# An antibody Fv against flagellar protein FliT

The binder covers a largely helical surface of FliT from Bacillaceae, where hydrophobic side chains lie between an acidic patch and a pair of lysines. All structures and outcomes here are computed predictions, untested by experiment.

Target sequence: MNRLEAFSQTTKKLHELLQQQQNAEDRDEMIASINILIEKRAHLLTQIEPPFTEEEKKTGEELIPVNKEIQEMLSALFDQVKKDVKTVRQQKTTNTKYTNPYKNLSNYDGMFLDHKK

Starting Fv: VH: QVQLVESGGGVVRPGRSLRLSCAASGFTAIVDIENWVRQAPGKGLEWVAYILDGKSVKYYRDSVKGRFTISRDDSKNTLYLQMNSLRTEDTAVYYCARFGWGFDSETNRYYRKDVWGLGTTVTVSS VL: DIVMTQSPLSLSVTPGEPASISCRSSQSLVLLYRVSYLDWYLQKPGHSPQLLIYLVSKRASGVPDRFSGSGSGTEYTLKISRVEAEDVGVYYCMQLRQMPYTFGQGTKLEIK

This is the structural model for those sequences.
Amino acid sequence: MNRLEAFSQTTKKLHELLQQQQNAEDRDEMIASINILIEKRAHLLTQIEPPFTEEEKKTGEELIPVNKEIQEMLSALFDQVKKDVKTVRQQKTTNTKYTNPYKNLSNYDGMFLDHKK
Amino acid sequence: QVQLVESGGGVVRPGRSLRLSCAASGFTAIVDIENWVRQAPGKGLEWVAYILDGKSVKYYRDSVKGRFTISRDDSKNTLYLQMNSLRTEDTAVYYCARFGWGFDSETNRYYRKDVWGLGTTVTVSS
Amino acid sequence: DIVMTQSPLSLSVTPGEPASISCRSSQSLVLLYRVSYLDWYLQKPGHSPQLLIYLVSKRASGVPDRFSGSGSGTEYTLKISRVEAEDVGVYYCMQLRQMPYTFGQGTKLEIK
Repeated sequence: MNRLEAFSQTTKKLHELLQQQQNAEDRDEMIASINILIEKRAHLLTQIEPPFTEEEKKTGEELIPVNKEIQEMLSALFDQVKKDVKTVRQQKTTNTKYTNPYKNLSNYDGMFLDHKK
Repeated sequence: QVQLVESGGGVVRPGRSLRLSCAASGFTAIVDIENWVRQAPGKGLEWVAYILDGKSVKYYRDSVKGRFTISRDDSKNTLYLQMNSLRTEDTAVYYCARFGWGFDSETNRYYRKDVWGLGTTVTVSS
Repeated sequence: DIVMTQSPLSLSVTPGEPASISCRSSQSLVLLYRVSYLDWYLQKPGHSPQLLIYLVSKRASGVPDRFSGSGSGTEYTLKISRVEAEDVGVYYCMQLRQMPYTFGQGTKLEIK
């Protein structure tokens, strides 16, 4: 059994969603669905521990470039949302903290980059 | 038309087991969260468990952890809830519910799609 | 767990009049400032729940435009601009921000 199969499928779905084009109304739905997949990926990673089989190592290595593209697209999305929020906020005195919930997605790459052990 | 059909409810004594089934037809989505939600007689809705896309990621409310197991059979497109060590407080109507998120390439639009079953009744009494 | 608190728990409305239901969360439901994981459900008598509003303000398919939602942070409101007889039932808010998913207690809407 390949313990990374569900993670791989979820990662590919996330990549597909991020490649879609949107109008402004659809962006909220896209962000919501993307976050669900990000949380699903995080939960799946908690269930995967060394040692890995050779099939699992191969699956993980194949996902590294996909995850890199995902992180770049999420960073761009977050930057665009941050710009939109700053524009609205300049017209108000309300101060709401704004954080990037996607900043920790790269941690799984380290798990697979050390596969030479 | 998408339909969810629950089965497997019944009347049992405390300590016994039941397995609920939820068969689906016609539901597709890119993100699919499959849930069991229950409603005790005269009470509000209470989330019980879900399974995330991938069958191995499962969450349970604290009161059912260790007693209930959610699972999925992809070949039958069926969601299950195995309920062991049943207690009188587990008496409820049990709904399966699928929360879907997707993208329609013909309209180039994201969407949310929600489907609930009709419910199956579980009664735990001595 | 995020606690969801609805107010009022019961509401009696004359047909054609507006109705308003509040929902408060014990923690913020906001992601990226823009997205709040707050849904509204209606359970009509003898029926399973049905989605009315998702992401605070988005109407589900087939939901009349007399239903609207608003709010942010920890405070959310469902409004019905003109209540009709078919609107009777119990309204629930639900958060999907984090596990476990939780519902408010419900607000029963009746016609006077």

Binder residues carry H: for the heavy chain or L: for the light chain, and target residues have no prefix. Numbering is sequential along each chain. Each mutant is made from the template, the best design so far.

## 1. H:S56D, L:L32I and L:Y37F

When you put these replacements into the binder, predicted affinity rises. In CDR-H2, H:D56 keeps the backbone hydrogen bond to Q47 and adds packing against L44. In CDR-L1, L:I32 holds I31 and F78 but releases P101 and Y102, while L:F37 keeps the ring packing without the hydroxyl's hydrogen bonds. No single replacement can take the credit, and all three enter the template.

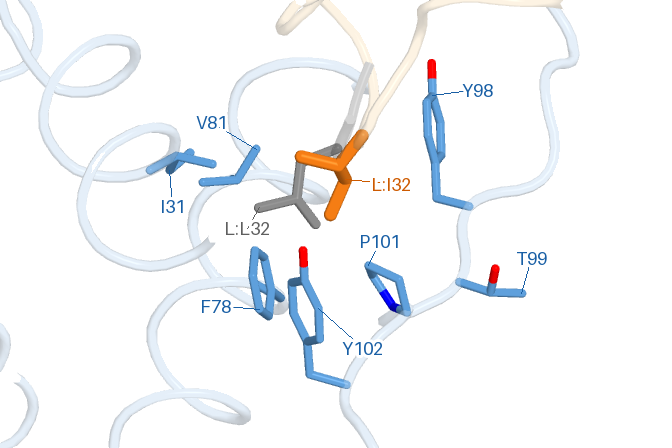
L:L32I near I31, F78 and P101, with the old side chain gray, the new one orange and target residues blue. Here and below, any dashes link polar atoms that lie close in one sampled model; a bond that most other predictions lack is treated as absent in the text.

## 2. L:K58H

Binding is computed for L:K58H, which neither helps nor hurts. In CDR-L2, histidine trades lysine's salt bridge with E29 and hydrogen bond to the E25 backbone for a hydrogen bond to D28, apparently an even exchange. The template stays.

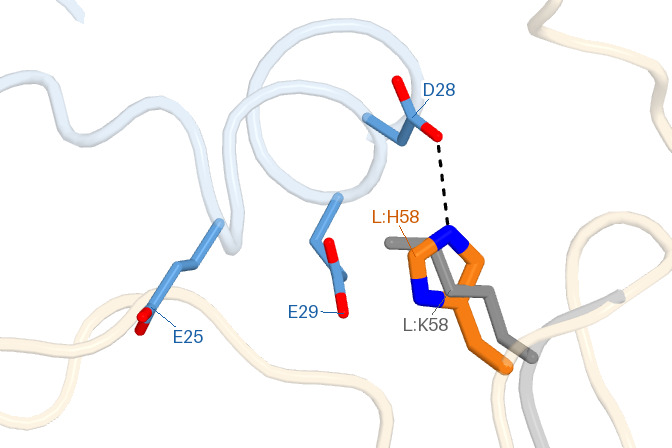
L:K58H beside E25, D28 and E29.

## 3. H:I30D, H:V31T and H:N108T

Given these replacements, the binder is expected to bind no differently. In CDR-H1, H:D30 gives up L17 and forms a salt bridge with K13, while H:D53 loses its own, so the gain may cancel. H:T31 keeps L37 but loses I36, and position H:108 remains peripheral. None is kept.

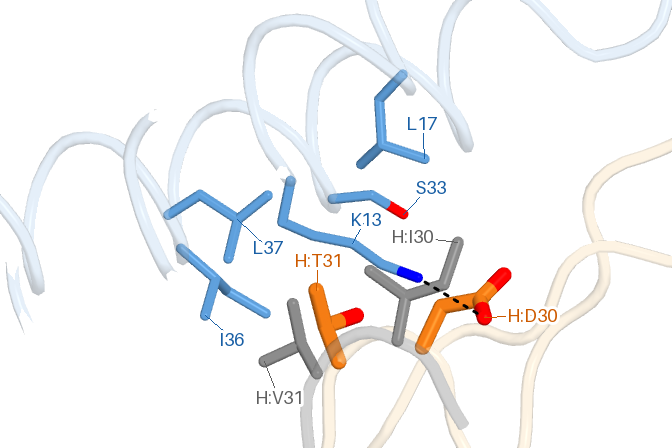
H:V31T and H:I30D near K13, L17, I36 and L37.

## 4. H:I30S, H:V31S and H:Y110K

With these three in place, predicted affinity falls sharply. The mutant has no reliable pose and is set aside. In the template, H:I30 and H:V31 cover L17, I36 and L37, while H:Y110 of CDR-H3 rests against L17, D26, E29 and M30. Two serines and a lysine probably cannot replace that packing.

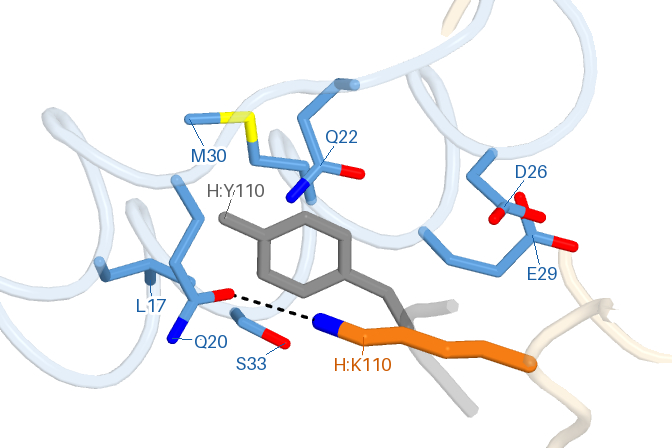
H:Y110K among L17, D26, E29 and M30.

## 5. H:V57H, L:I32Y and L:Y33E

This combination hurts modelled binding, so the template stands. The old residues make largely nonpolar contacts: H:V57 with K40, H43 and L44, L:I32 with I31 and F78, and L:Y33 with V81, V85 and Y98. Glutamate may suit such neighbours poorly, but the mutant's placement is too uncertain to tell.

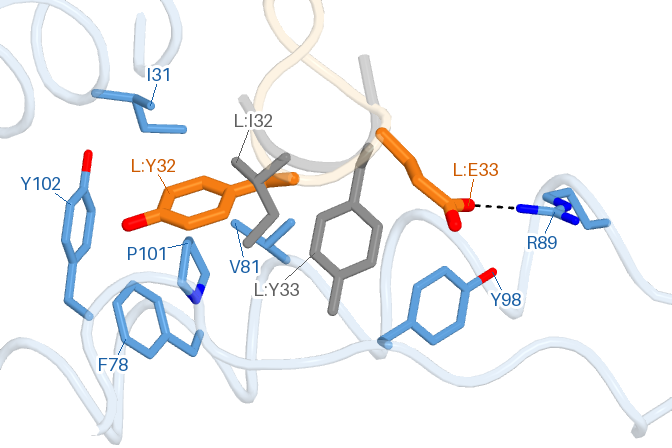
L:Y33E and L:I32Y near I31, F78, V81 and Y98.

## 6. L:R34G

If the binder is given L:R34G, it is predicted to bind better. This CDR-L1 arginine sits close to R89, another positive charge, whereas glycine only grazes D28. Relief of repulsion is a plausible reason, and added loop flexibility may contribute. The mutant becomes the template.

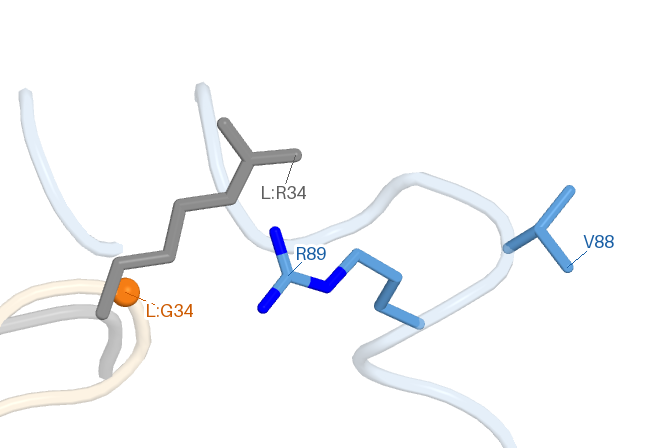
L:R34G beside V88 and R89.

## 7. H:R109E, L:Y33D and L:R97S

When you make these replacements, predicted affinity drops steeply, and no dependable pose emerges. The template pairs H:R109 with D26 and L:R97 with E39, and lays L:Y33 against V85 and Y98. Removing both salt bridges while adding acids probably suits this acidic surface badly. None is kept.

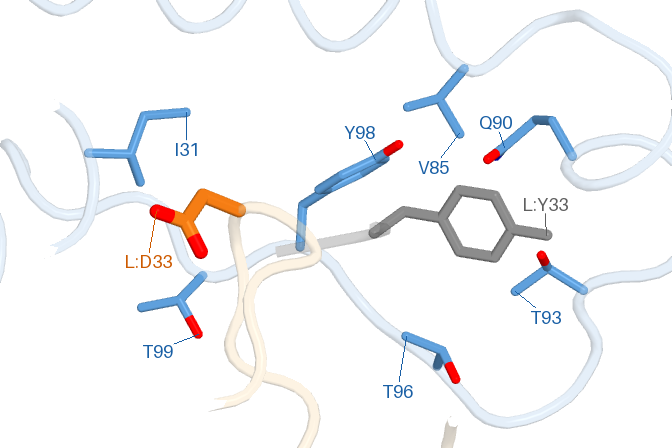
L:Y33D, laid onto the template's pose, near V85 and Y98.

## 8. L:Y33R, L:F37I and L:R97Y

Binding is computed for this set, which hurts it greatly. L:R33 loses tyrosine's packing against V85 and Y98, and L:Y97 in CDR-L3 exchanges the E39 salt bridge for a backbone hydrogen bond to N35. L:I37 still meets A32, so the other two look costlier, though neither is isolated. The template stays.

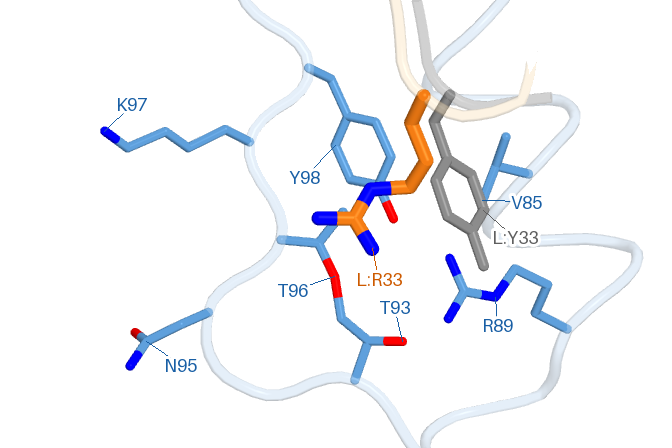
L:Y33R near V85, R89, K97 and Y98.

## 9. H:Y111W, L:L31F and L:Y54V

Given this trio, the binder is expected to bind far worse. Framework residue L:Y54 packs and hydrogen-bonds with E29, and the shorter valine does neither, which may explain part of the loss. H:W111 loses a marginal touch on E29, while L:F31 meets N35 as leucine does. The mutant is dropped.

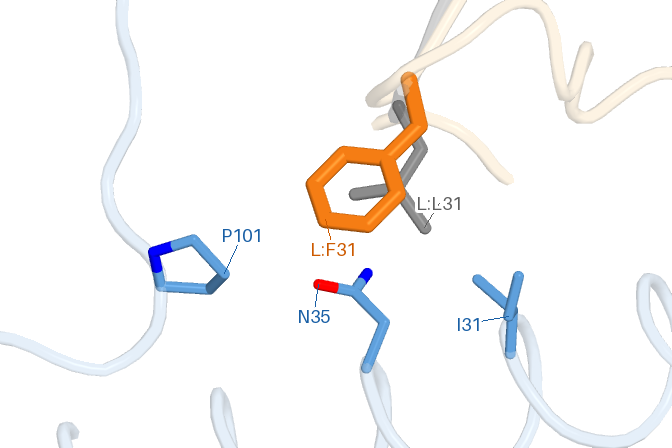
L:L31F near I31, N35 and P101.

## 10. L:I32L

When you put L:I32L in alone, predicted affinity falls. Both isomers touch I31, but leucine reaches P101 in place of V81. Isoleucine's branching seems to fit this version of the loop better, and the template retains it.

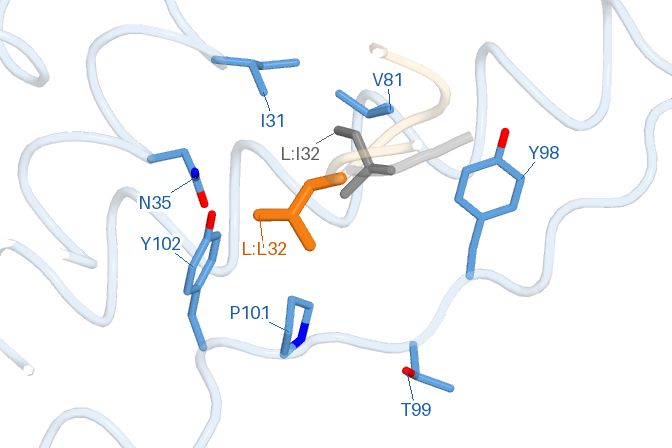
L:I32L near I31, V81 and P101.

## 11. H:W101L, H:G102H and L:V35F

These replacements badly hurt modelled binding and leave no trustworthy pose. In the template, H:W101 of CDR-H3 spreads over A32, S33 and I36, H:G102 skims L17 and S33, and L:V35 meets D28 and I31. Shrinking the first while enlarging the others probably spoils the fit. None is carried forward.

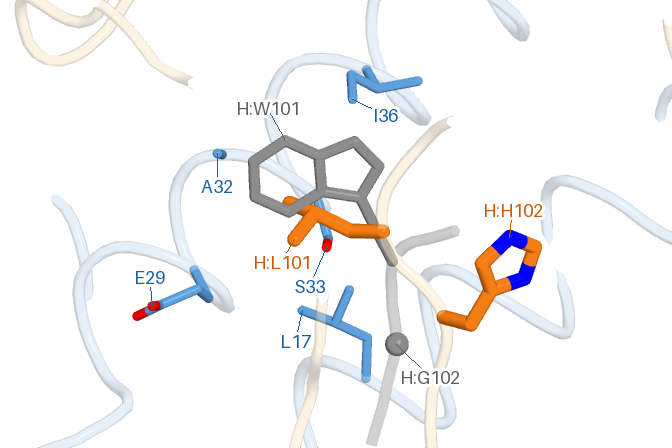
H:W101L and H:G102H near L17, A32, S33 and I36.

## 12. H:N108G, H:K113E and L:Y33F

If the binder receives these three, it is predicted to bind worse. Without its hydroxyl, the L:33 ring moves from V85 and Y98 to I31, F78 and V81. Neither heavy-chain position makes much contact before or after, yet H:D53 loses contacts with K40 and H:W101 with S33. The cause is unresolved, and the template stays.

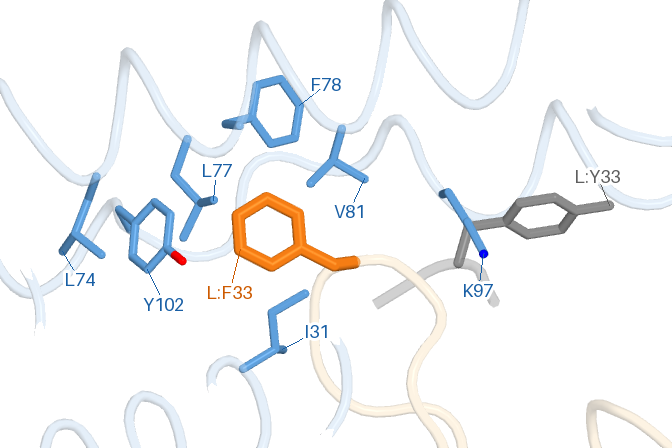
L:Y33F near I31, F78 and V81, with the old binder laid onto the new pose.

## 13. H:G102L

With H:G102L alone, predicted affinity falls sharply. Glycine lightly touches L17 and S33, and leucine finds no lasting partner, so direct contacts explain little. CDR-H3 may need glycine's small size or backbone freedom here. The template keeps it.

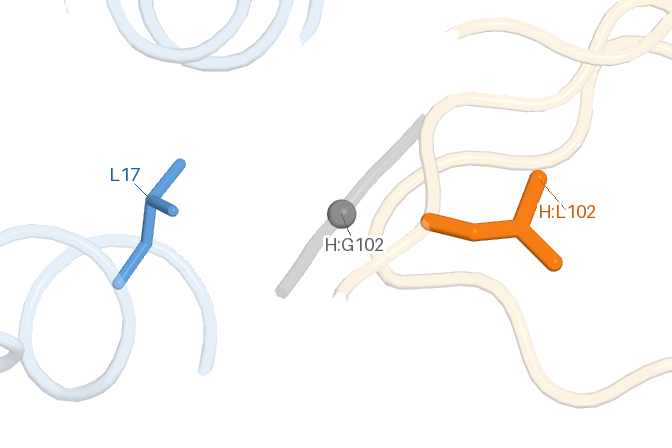
H:G102L beside L17.

## 14. L:L55Y

Binding is computed for L:L55Y, which hurts it severely. This CDR-L2 leucine nestles against D28, E29 and A32. Tyrosine may be too large for the space, although there is no reliable pose to show it. Leucine stays.

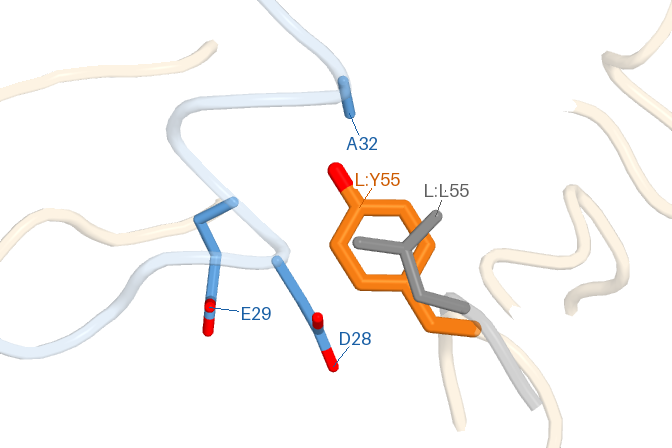
L:L55Y beside D28, E29 and A32.

## 15. H:G100L, L:I32L and L:Y33F

Given these replacements, the binder is expected to bind better. The pose shifts, and L:F33 leaves tyrosine's partners V85 and Y98 for a hydrophobic cluster of I31, L74, L77, F78 and V81. L:L32 trades I31 and V81 for I38, P101 and a backbone hydrogen bond to N35. Position H:100 makes no steady contact either way.

Both light-chain replacements appear in poorer mutants, 10 and 12, so they may depend on each other or on an indirect effect of H:L100. All three enter the template.

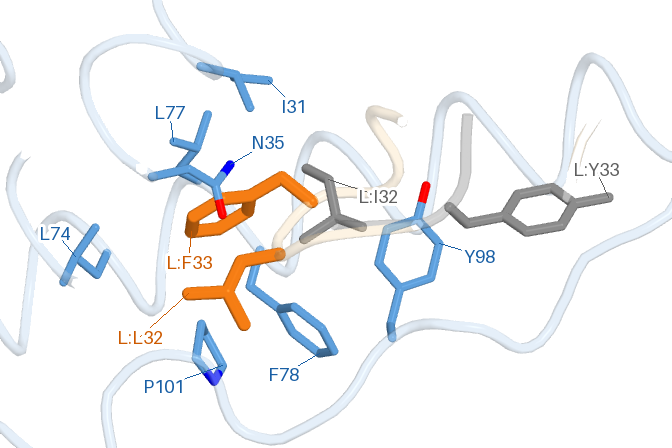
L:Y33F and L:I32L near I31, N35, L74, L77 and F78, with the old binder laid onto the new pose.

## 16. H:D53Y, L:V30Q and L:L32A

When you introduce this set, predicted affinity drops steeply. The pose shifts, H:Y53 lacks aspartate's salt bridge with K40, and L:A32 keeps P101 but loses I38 and N35. Either loss could matter, while position L:30 remains off the interface. The template is unchanged.

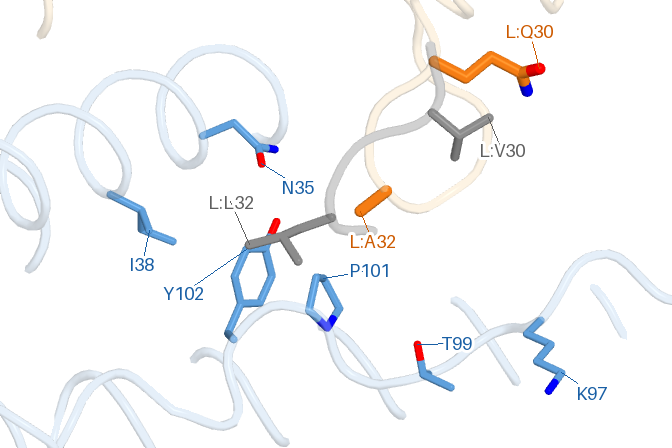
L:L32A and L:V30Q near N35, I38 and P101.

## 17. H:D56P, H:R112K and L:L31K

This combination neither helps nor hurts modelled binding. H:P56 exchanges the K40 salt bridge for packing against A6 and L44, while L:K31 keeps N35 and adds a salt bridge with E39. H:K112 gains only a glancing contact with E29. Gains and losses may balance, and none of the three is kept.

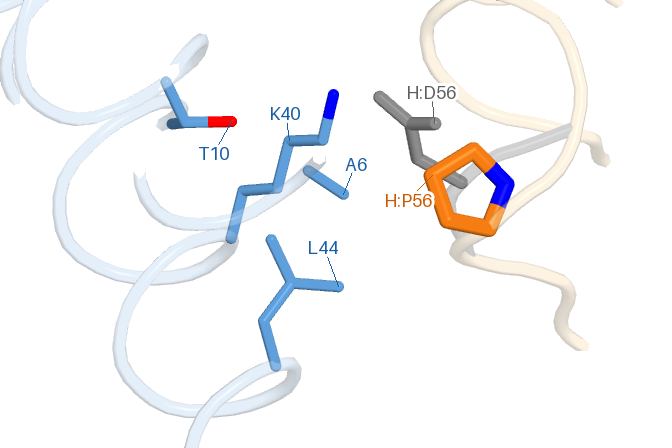
H:D56P near A6, K40 and L44.

## What FliT wants from a binder

Mutant 15 is the best design, predicted to bind far better than the start. It carries H:S56D, H:G100L, L:Y33F, L:R34G and L:Y37F, with position L:32 back at leucine.

Final Fv: VH: QVQLVESGGGVVRPGRSLRLSCAASGFTAIVDIENWVRQAPGKGLEWVAYILDGKDVKYYRDSVKGRFTISRDDSKNTLYLQMNSLRTEDTAVYYCARFLWGFDSETNRYYRKDVWGLGTTVTVSS VL: DIVMTQSPLSLSVTPGEPASISCRSSQSLVLLFGVSFLDWYLQKPGHSPQLLIYLVSKRASGVPDRFSGSGSGTEYTLKISRVEAEDVGVYYCMQLRQMPYTFGQGTKLEIK

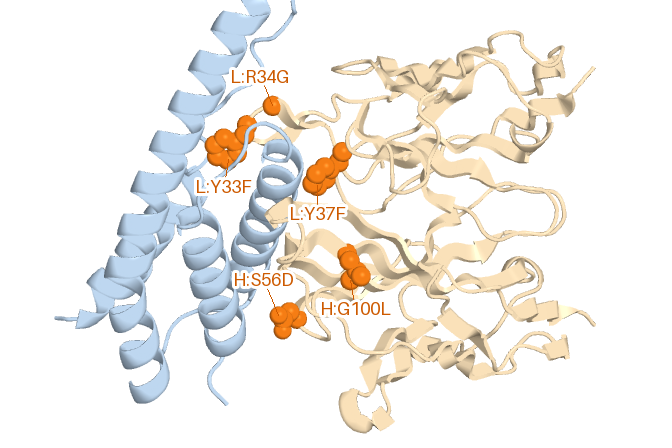
The final complex, with FliT pale blue, the binder pale orange and side chains that differ from the start as orange spheres.

The predictions favor a hydrophobic centre: aromatic H:W101 over A32 and I36, H:Y110 over L17 and M30, and the pair L:L32 and L:F33 reaching I38 and the cluster around F78. Around it they favor complementary polar groups, with H:D53 at K40, H:R109 at the acidic loop and L:Y54 at E29. Much of this evidence comes from combined replacements. Positions H:56 and L:58 appear more tolerant.

The predictions also favor keeping glycine at H:102 and leucine at L:55. They argue against added bulk at those sites, against arginine at L:34 and, less directly, against either charge at L:33.